Interviewer: What surface does this antibody Fv cover on its target, a DUF1798 domain-containing protein from Bacillaceae? Here are the sequences.

Target: MELITSSKELLTLLEECMERFNKHEVKPEKTEEYFFNQVKPSFERATTSIQIWKPLANDWIIKNKPKYIHVTQLDSTIEHIEQVVLQSFYRDINRQRFYNLHHSVEYVVESILDEMESED

Starting design: VH: EVQLVESGGGLVQPGGSLRLSCAASGFTFKPPDLNWVRQAPGKGLEWVSWINPFGDIIYYADSVKGRFTISRDNAKNSLSLQMNSLRDEDTAVYYCARLFIDGRQGGMDVWGQGTTVTVSS VL: DIQMTQSPSSVSASVGDRVTITCRASQGISKYLAWYQQKPGKAPKFLIYAASKLYSGVPSRFSGSGSGTDFTLTISSLQPEDFATYYCLQLKSKPDTFGGGTKVEIK

The predicted pose of the binder on its target:
Amino acid sequence: MELITSSKELLTLLEECMERFNKHEVKPEKTEEYFFNQVKPSFERATTSIQIWKPLANDWIIKNKPKYIHVTQLDSTIEHIEQVVLQSFYRDINRQRFYNLHHSVEYVVESILDEMESED
Amino acid sequence: EVQLVESGGGLVQPGGSLRLSCAASGFTFKPPDLNWVRQAPGKGLEWVSWINPFGDIIYYADSVKGRFTISRDNAKNSLSLQMNSLRDEDTAVYYCARLFIDGRQGGMDVWGQGTTVTVSS
Amino acid sequence: DIQMTQSPSSVSASVGDRVTITCRASQGISKYLAWYQQKPGKAPKFLIYAASKLYSGVPSRFSGSGSGTDFTLTISSLQPEDFATYYCLQLKSKPDTFGGGTKVEIK
């Protein structure tokens, strides 16, 4: 319930980051205004979502022992969320590296959602 | 578009070792879960091993645990199976296969042509 | 481990016949079941997933049904290219396990 909502919020955030990363052909200028008005609010949204999601995901994975994911992936998943958010604005990594980070988060979060939303 | 090609099969004595490879052709930027499945002559299919896209979670069939090691190299789009302490019952055609998932439900959709391992004294 | 019992082990049929193959799981697997077709010397071909969903490019004469422990693959009108061995696969829990196979032969 709370896990479903927070997982969907993370996937929405990931989609926004992917669209942002793909929108620009060149790196945006790194200004104080850009940081405070755009980067920081998105990063704080992500950290708030992570604070809700992580303990719920942890408890769910330990209890349900899903087939394709393991609790040991959670710390790296969180690091990758933070990098996806930052790099969607700054573009300090190449496209393939960004897609790999995005895929690693998507894999874990979608695995949880898909198992929870199975139809009867 | 994506094709899988196994190699490395051959004849080996019991107790010997072989390393199988599976090469993906056709570019994918989103590496999939990958499997090894084998089929002994005249027998059915047996799942052998699975590795996730990142190489950090792995499963083996009980019949091969401790003897076989699955690994992948995403930079080379390759999958490997190191087979040690081979036994007569390991004689089979070995397939690599991509896991297809649609809402946590799926199966292995892309298969290689197979490579033959024969363990004979 | 979940055992998959497939029946019959073989069936003789003519072109145009309706063919039904069953798999039974030793414990509930919901709809985590796939069906495969295999011809001699070839890799298995993916037919059906989630018990009843047709994989892309598979002819509509193939259908699957079932949930829980009892599953069925049906070929509504057998064609010459359908003479093959068919396997079910459960994907509910590791290890993934195949049924023993059903060989569909010319009568």

Designer: It covers a helix face bearing H103, E106 and Y107, and a neighbouring loop bearing K67 and Y68. All structures and outcomes here are computed, not measured. Binder residues are marked HC or LC for heavy or light chain, and unmarked residues are the target's. Numbering is sequential along each chain.

Interviewer: The starting sequence is our working design. What does HC L99N do to predicted binding?

Designer: Decline. HC L99, in CDR-H3, rests against Y68, and the asparagine variant cannot be placed reliably. A polar amide is probably a poor substitute for leucine beside that ring.

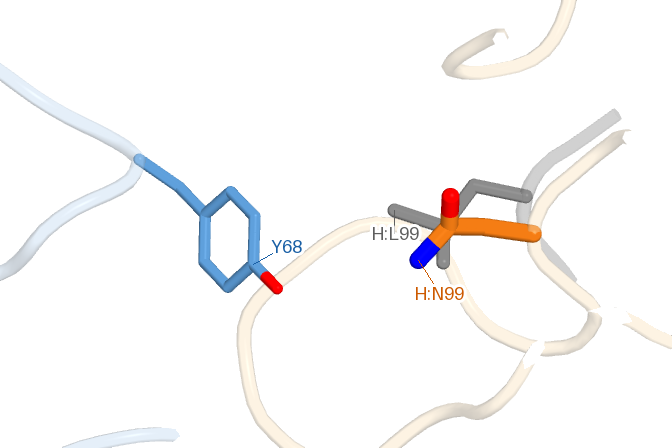
HC L99N beside Y68, with the old side chain gray, the new one orange and the target residue blue. Dashes in these pictures mark polar contacts in a single prediction; the text goes by what most predictions agree on, which may be fewer bonds.

Interviewer: Is binding lower or higher after HC F54G?

Designer: Much lower, in the prediction. HC F54, in CDR-H2, lies across H103, S104 and Y107. With glycine, no dependable pose emerges, presumably because the ring covering this patch is gone and the loop is more flexible.

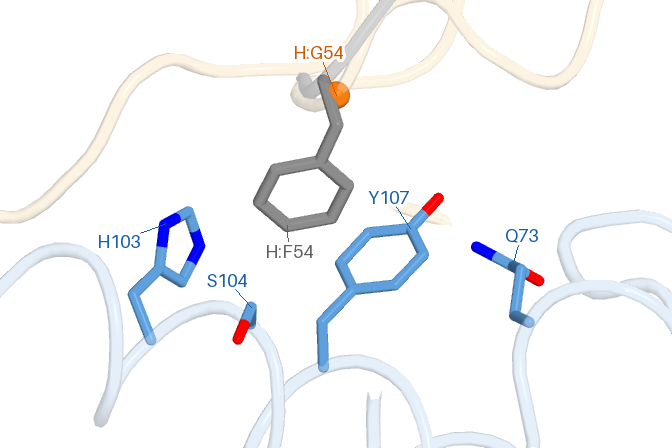
HC F54G laid onto the earlier pose, with Q73, H103, S104 and Y107.

Interviewer: Is the HC P31V variant a stronger binder than the working design?

Designer: No, it is predicted to be far weaker. HC P31, in CDR-H1, only grazes H103, yet valine leaves the binding pose uncertain. So slight a contact hardly explains that, but proline's constrained backbone may shape the loop.

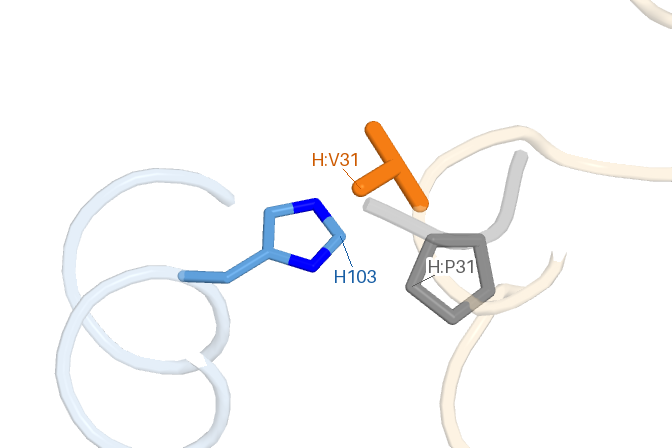
HC P31V laid onto the earlier pose, beside H103.

Interviewer: Following HC D102K + HC R104W, how does the binder compare?

Designer: It is predicted to bind better and becomes the working design. Both edits are in CDR-H3. HC D102 has no lasting contact, whereas the lysine lies against Y68, Y107 and S111. HC R104 just brushes D114, whereas the tryptophan packs against D114 and S118 and hydrogen-bonds to the D114 backbone. Added packing and one less carboxylate near an acidic surface could both help, but neither edit can be credited alone.

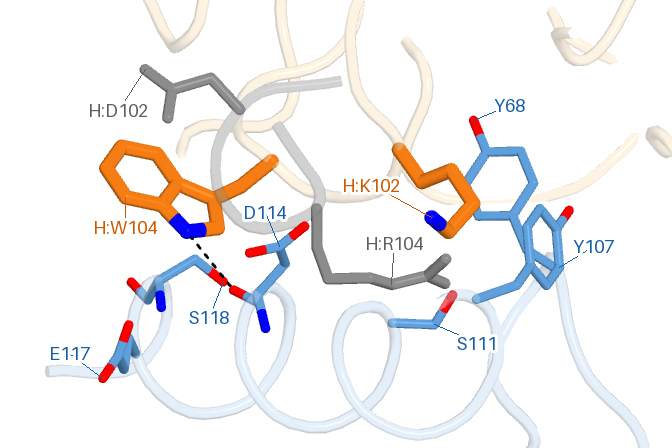
HC D102K + HC R104W, with the old binder laid onto the new pose, near Y68, Y107, S111, D114 and S118.

Interviewer: Suppose I'm considering ordering HC P31F. Does it bind better or worse?

Designer: Far worse, as modelled. Proline's light touch on H103 gives way to a complex with no trustworthy arrangement. As with valine, losing the backbone constraint may be the cause.

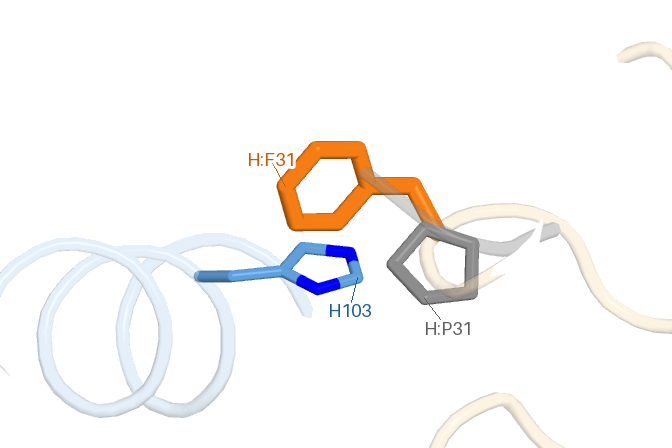
HC P31F laid onto the earlier pose, beside H103.

Interviewer: True or false: HC Y59F + LC S30T would boost affinity.

Designer: False; predicted affinity falls sharply. HC Y59, in CDR-H2, hydrogen-bonds to H70 and the K67 backbone. Phenylalanine lacks the hydroxyl and merely skims K67. In CDR-L1, LC S30 grazes S118, while threonine makes no steady contact. The missing hydroxyl is a plausible cause, though the two effects aren't separated.

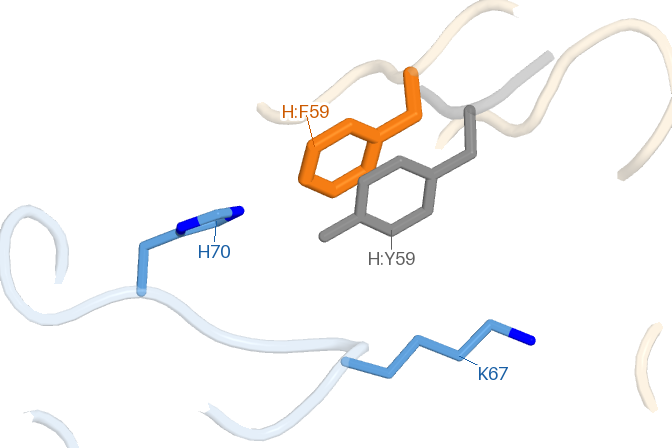
HC Y59F with K67 and H70.

Interviewer: Give me a verdict on the expected effect of HC I101K.

Designer: Improvement, so it joins the working design. HC I101, in CDR-H3, scarcely reaches D114. Lysine settles against Y68 and hydrogen-bonds to Y107. A long hydrocarbon stem with a polar tip seems to suit these tyrosines, which offer both rings and hydroxyls.

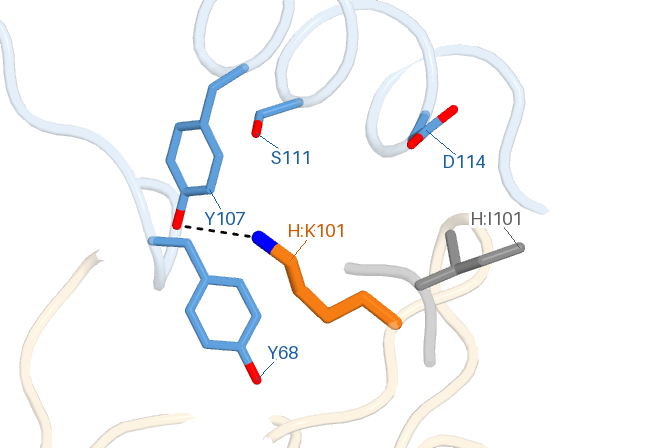
HC I101K with Y68, Y107, S111 and D114.

Interviewer: Does HC K30S leave binding lower or higher?

Designer: Lower, by prediction. HC K30, in CDR-H1, leans on H103 and forms a salt bridge with E106. Serine keeps the H103 contact but is short and uncharged, which points to the lost salt bridge as the cost.

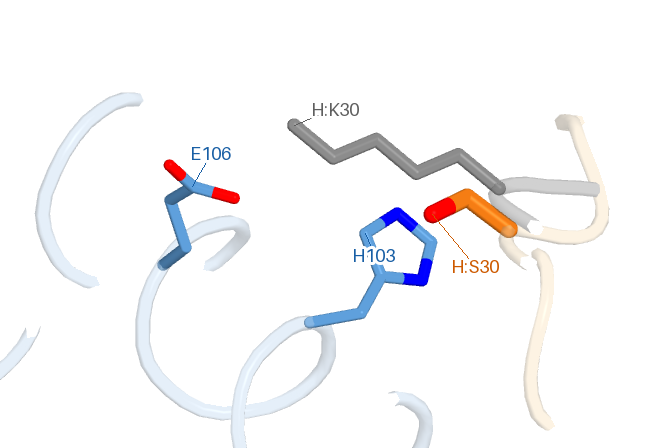
HC K30S with H103 and E106.

Interviewer: With HC K101 in place, does HC P31F make a stronger binder?

Designer: No, the computed binding is much weaker. Phenylalanine does press on H103, which proline only brushes, but the pose shifts. HC K102 picks up packing with Y107 and S111, and LC Y32 with S118. Meanwhile HC F29 loses Y99, and HC K30 loses both H103 and its salt bridge to E106. Disturbing those CDR-H1 neighbours apparently outweighs the gains.

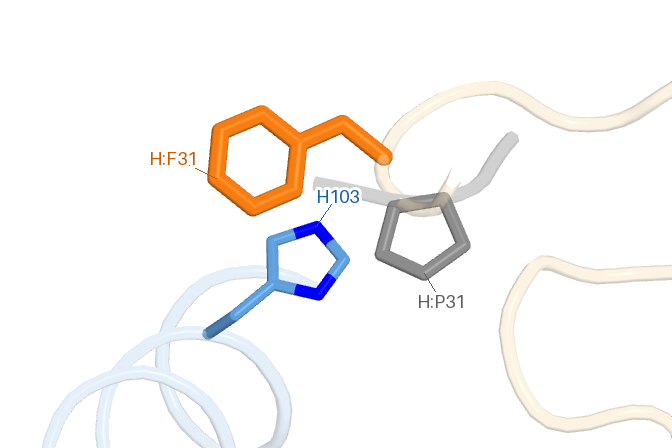
HC P31F beside H103.

Interviewer: After HC D56P, how does the binder compare with the working design?

Designer: It is expected to bind far worse. HC D56, in CDR-H2, has a faint contact with Q73 that proline lacks. Nearby, HC P53 comes off H103, while HC N52 gains contact with Y107. Proline may force an unsuitable bend in this loop.

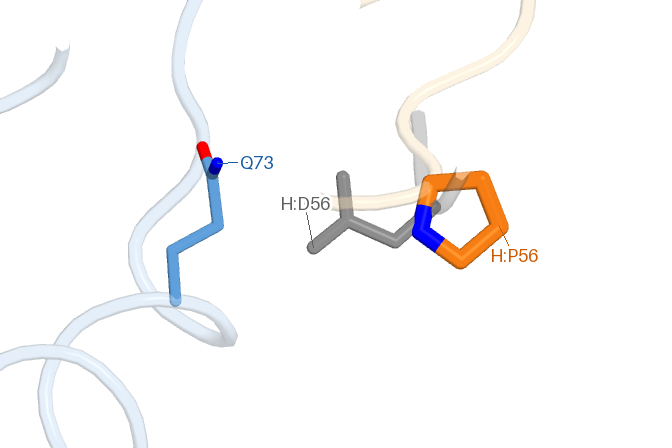
HC D56P beside Q73.

Interviewer: If I order HC G103P + LC S30D, should I expect better or worse binding?

Designer: Expect much worse. In CDR-H3, the marginal contact of HC G103 with D114 is replaced by proline against Y68, but HC L99 and HC K101 both lose that tyrosine. HC P53 also loses H103, although HC I57 gains packing with I69, and HC Y59 with K67 and Y68. LC S30 skims E119 and D120, whereas aspartate holds no contact. Proline may distort its loop, and aspartate may be repelled by the acidic tail; either or both could be responsible.

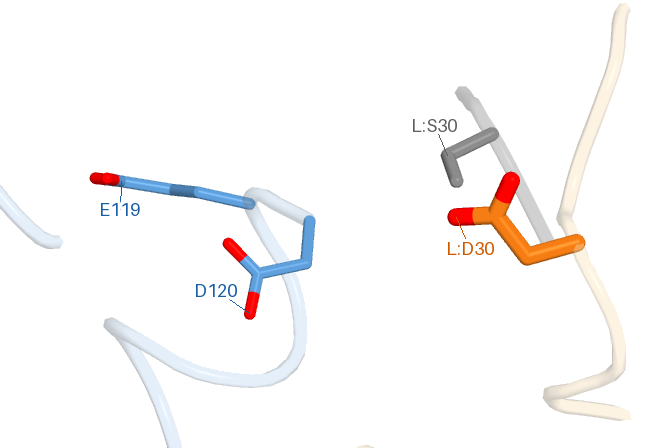
LC S30D with E119 and D120.

Interviewer: True or false: HC Q105R would raise affinity.

Designer: True, predicted affinity rises, and the edit is carried forward. HC Q105, in CDR-H3, has no stable contact, while arginine lightly touches D114, E117 and S118. HC K102, whose contacts vary between models, regains Y68, Y107 and S111. However, HC K101 loses Y68 and its hydrogen bond to Y107, and HC I57 leaves Q73. These trades don't clearly explain the gain, though a positive charge near acidic residues may help.

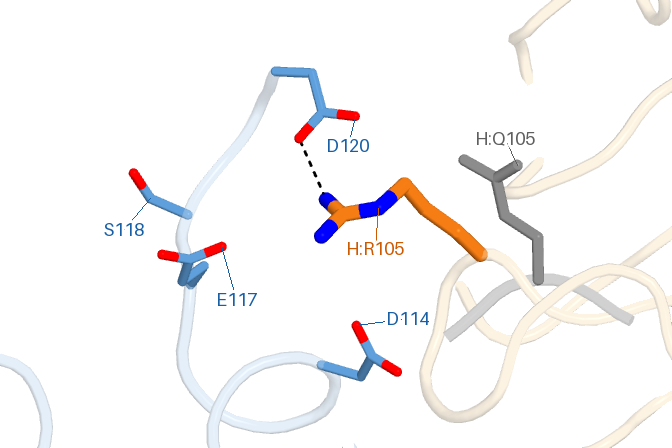
HC Q105R with D114, E117, S118 and D120.

Interviewer: On this new working design, what is the word for HC K30S?

Designer: Decline, and the predicted drop is large. Serine again keeps H103 and gives up the salt bridge to E106. Extra positive charge in CDR-H3 apparently cannot replace that specific pairing.

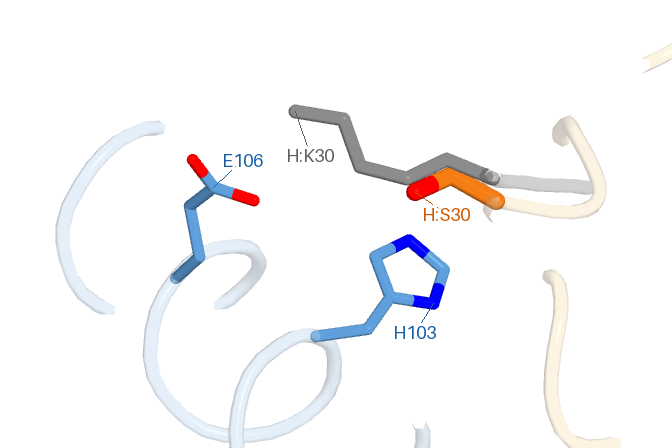
HC K30S with H103 and E106.

Interviewer: And with HC R105 present, is binding lower or higher after HC P31F?

Designer: Far lower, as computed. Proline still only grazes H103, and the phenylalanine variant finds no convincing pose. That again suggests a role in loop shape.

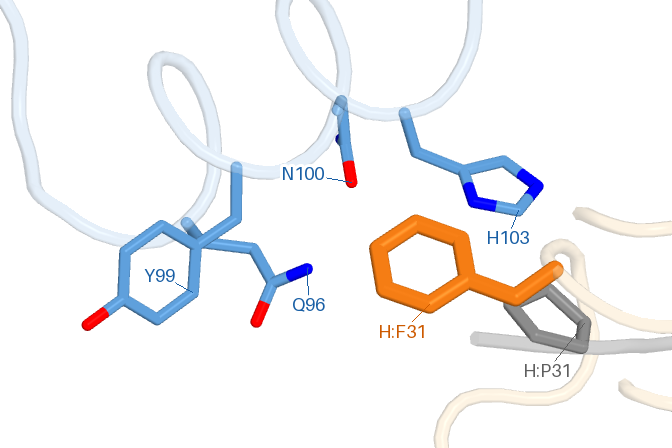
HC P31F with Q96, Y99, N100 and H103.

Interviewer: Is LC L91T + LC K92Y a stronger binder than the working design?

Designer: No, it is predicted to be weaker. In CDR-L3, LC T91 keeps the leucine's backbone hydrogen bond to K67, and LC Y92 touches K67 as faintly as the lysine does. The contacts don't explain the decline, and neither edit can be singled out.

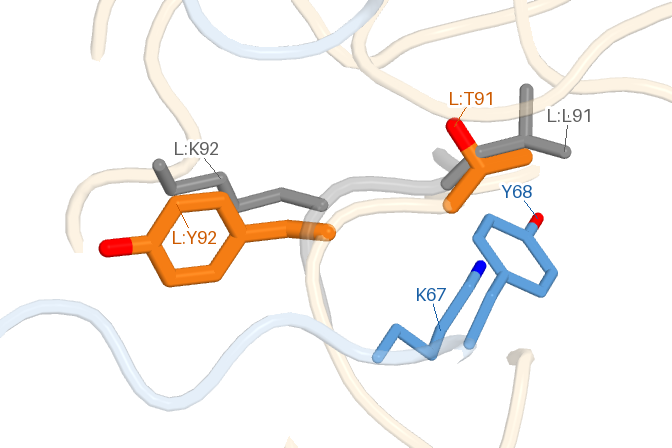
LC L91T + LC K92Y with K67 and Y68.

Interviewer: Which design comes out best overall?

Designer: The one carrying HC I101K + HC D102K + HC R104W + HC Q105R, all in CDR-H3. It is predicted to bind far better than the start, with a confidently modelled interface.

Final design: VH: EVQLVESGGGLVQPGGSLRLSCAASGFTFKPPDLNWVRQAPGKGLEWVSWINPFGDIIYYADSVKGRFTISRDNAKNSLSLQMNSLRDEDTAVYYCARLFKKGWRGGMDVWGQGTTVTVSS VL: DIQMTQSPSSVSASVGDRVTITCRASQGISKYLAWYQQKPGKAPKFLIYAASKLYSGVPSRFSGSGSGTDFTLTISSLQPEDFATYYCLQLKSKPDTFGGGTKVEIK

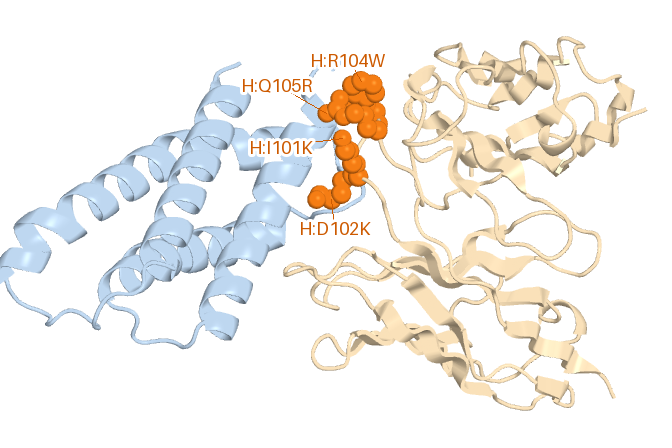
The whole final complex, with the target pale blue, the binder pale orange and side chains that differ from the start as orange spheres.

Interviewer: So what does this target want from a binder?

Designer: The predictions favor covering its exposed rings with nonpolar side chains: aromatic HC F54 over H103 and Y107, and aliphatic HC L99 against Y68. Around them, they favor positively charged HC K30 opposite E106, and probably the hydroxyl of HC Y59 at the K67 backbone. HC D33 bonding to Y107, HC W50 against Y68 and LC D96 paired with K67 also persist, though no variant tests them.

In CDR-H3, they favor long, positive side chains at HC 101 and HC 105. They also favor, as a pair, HC K102 stretching across Y68, Y107, S111 and D114, and aromatic HC W104, which ends up against S118 and E119.

They argue against replacing HC P31 with valine or phenylalanine, putting proline at HC 56, or stripping away the salt bridge to E106 or the packing on the rings. The combinations HC G103P + LC S30D and LC L91T + LC K92Y are also disfavored. A residue that hardly meets the target may still hold its neighbours in place, so a faint contact does not make it safe to edit.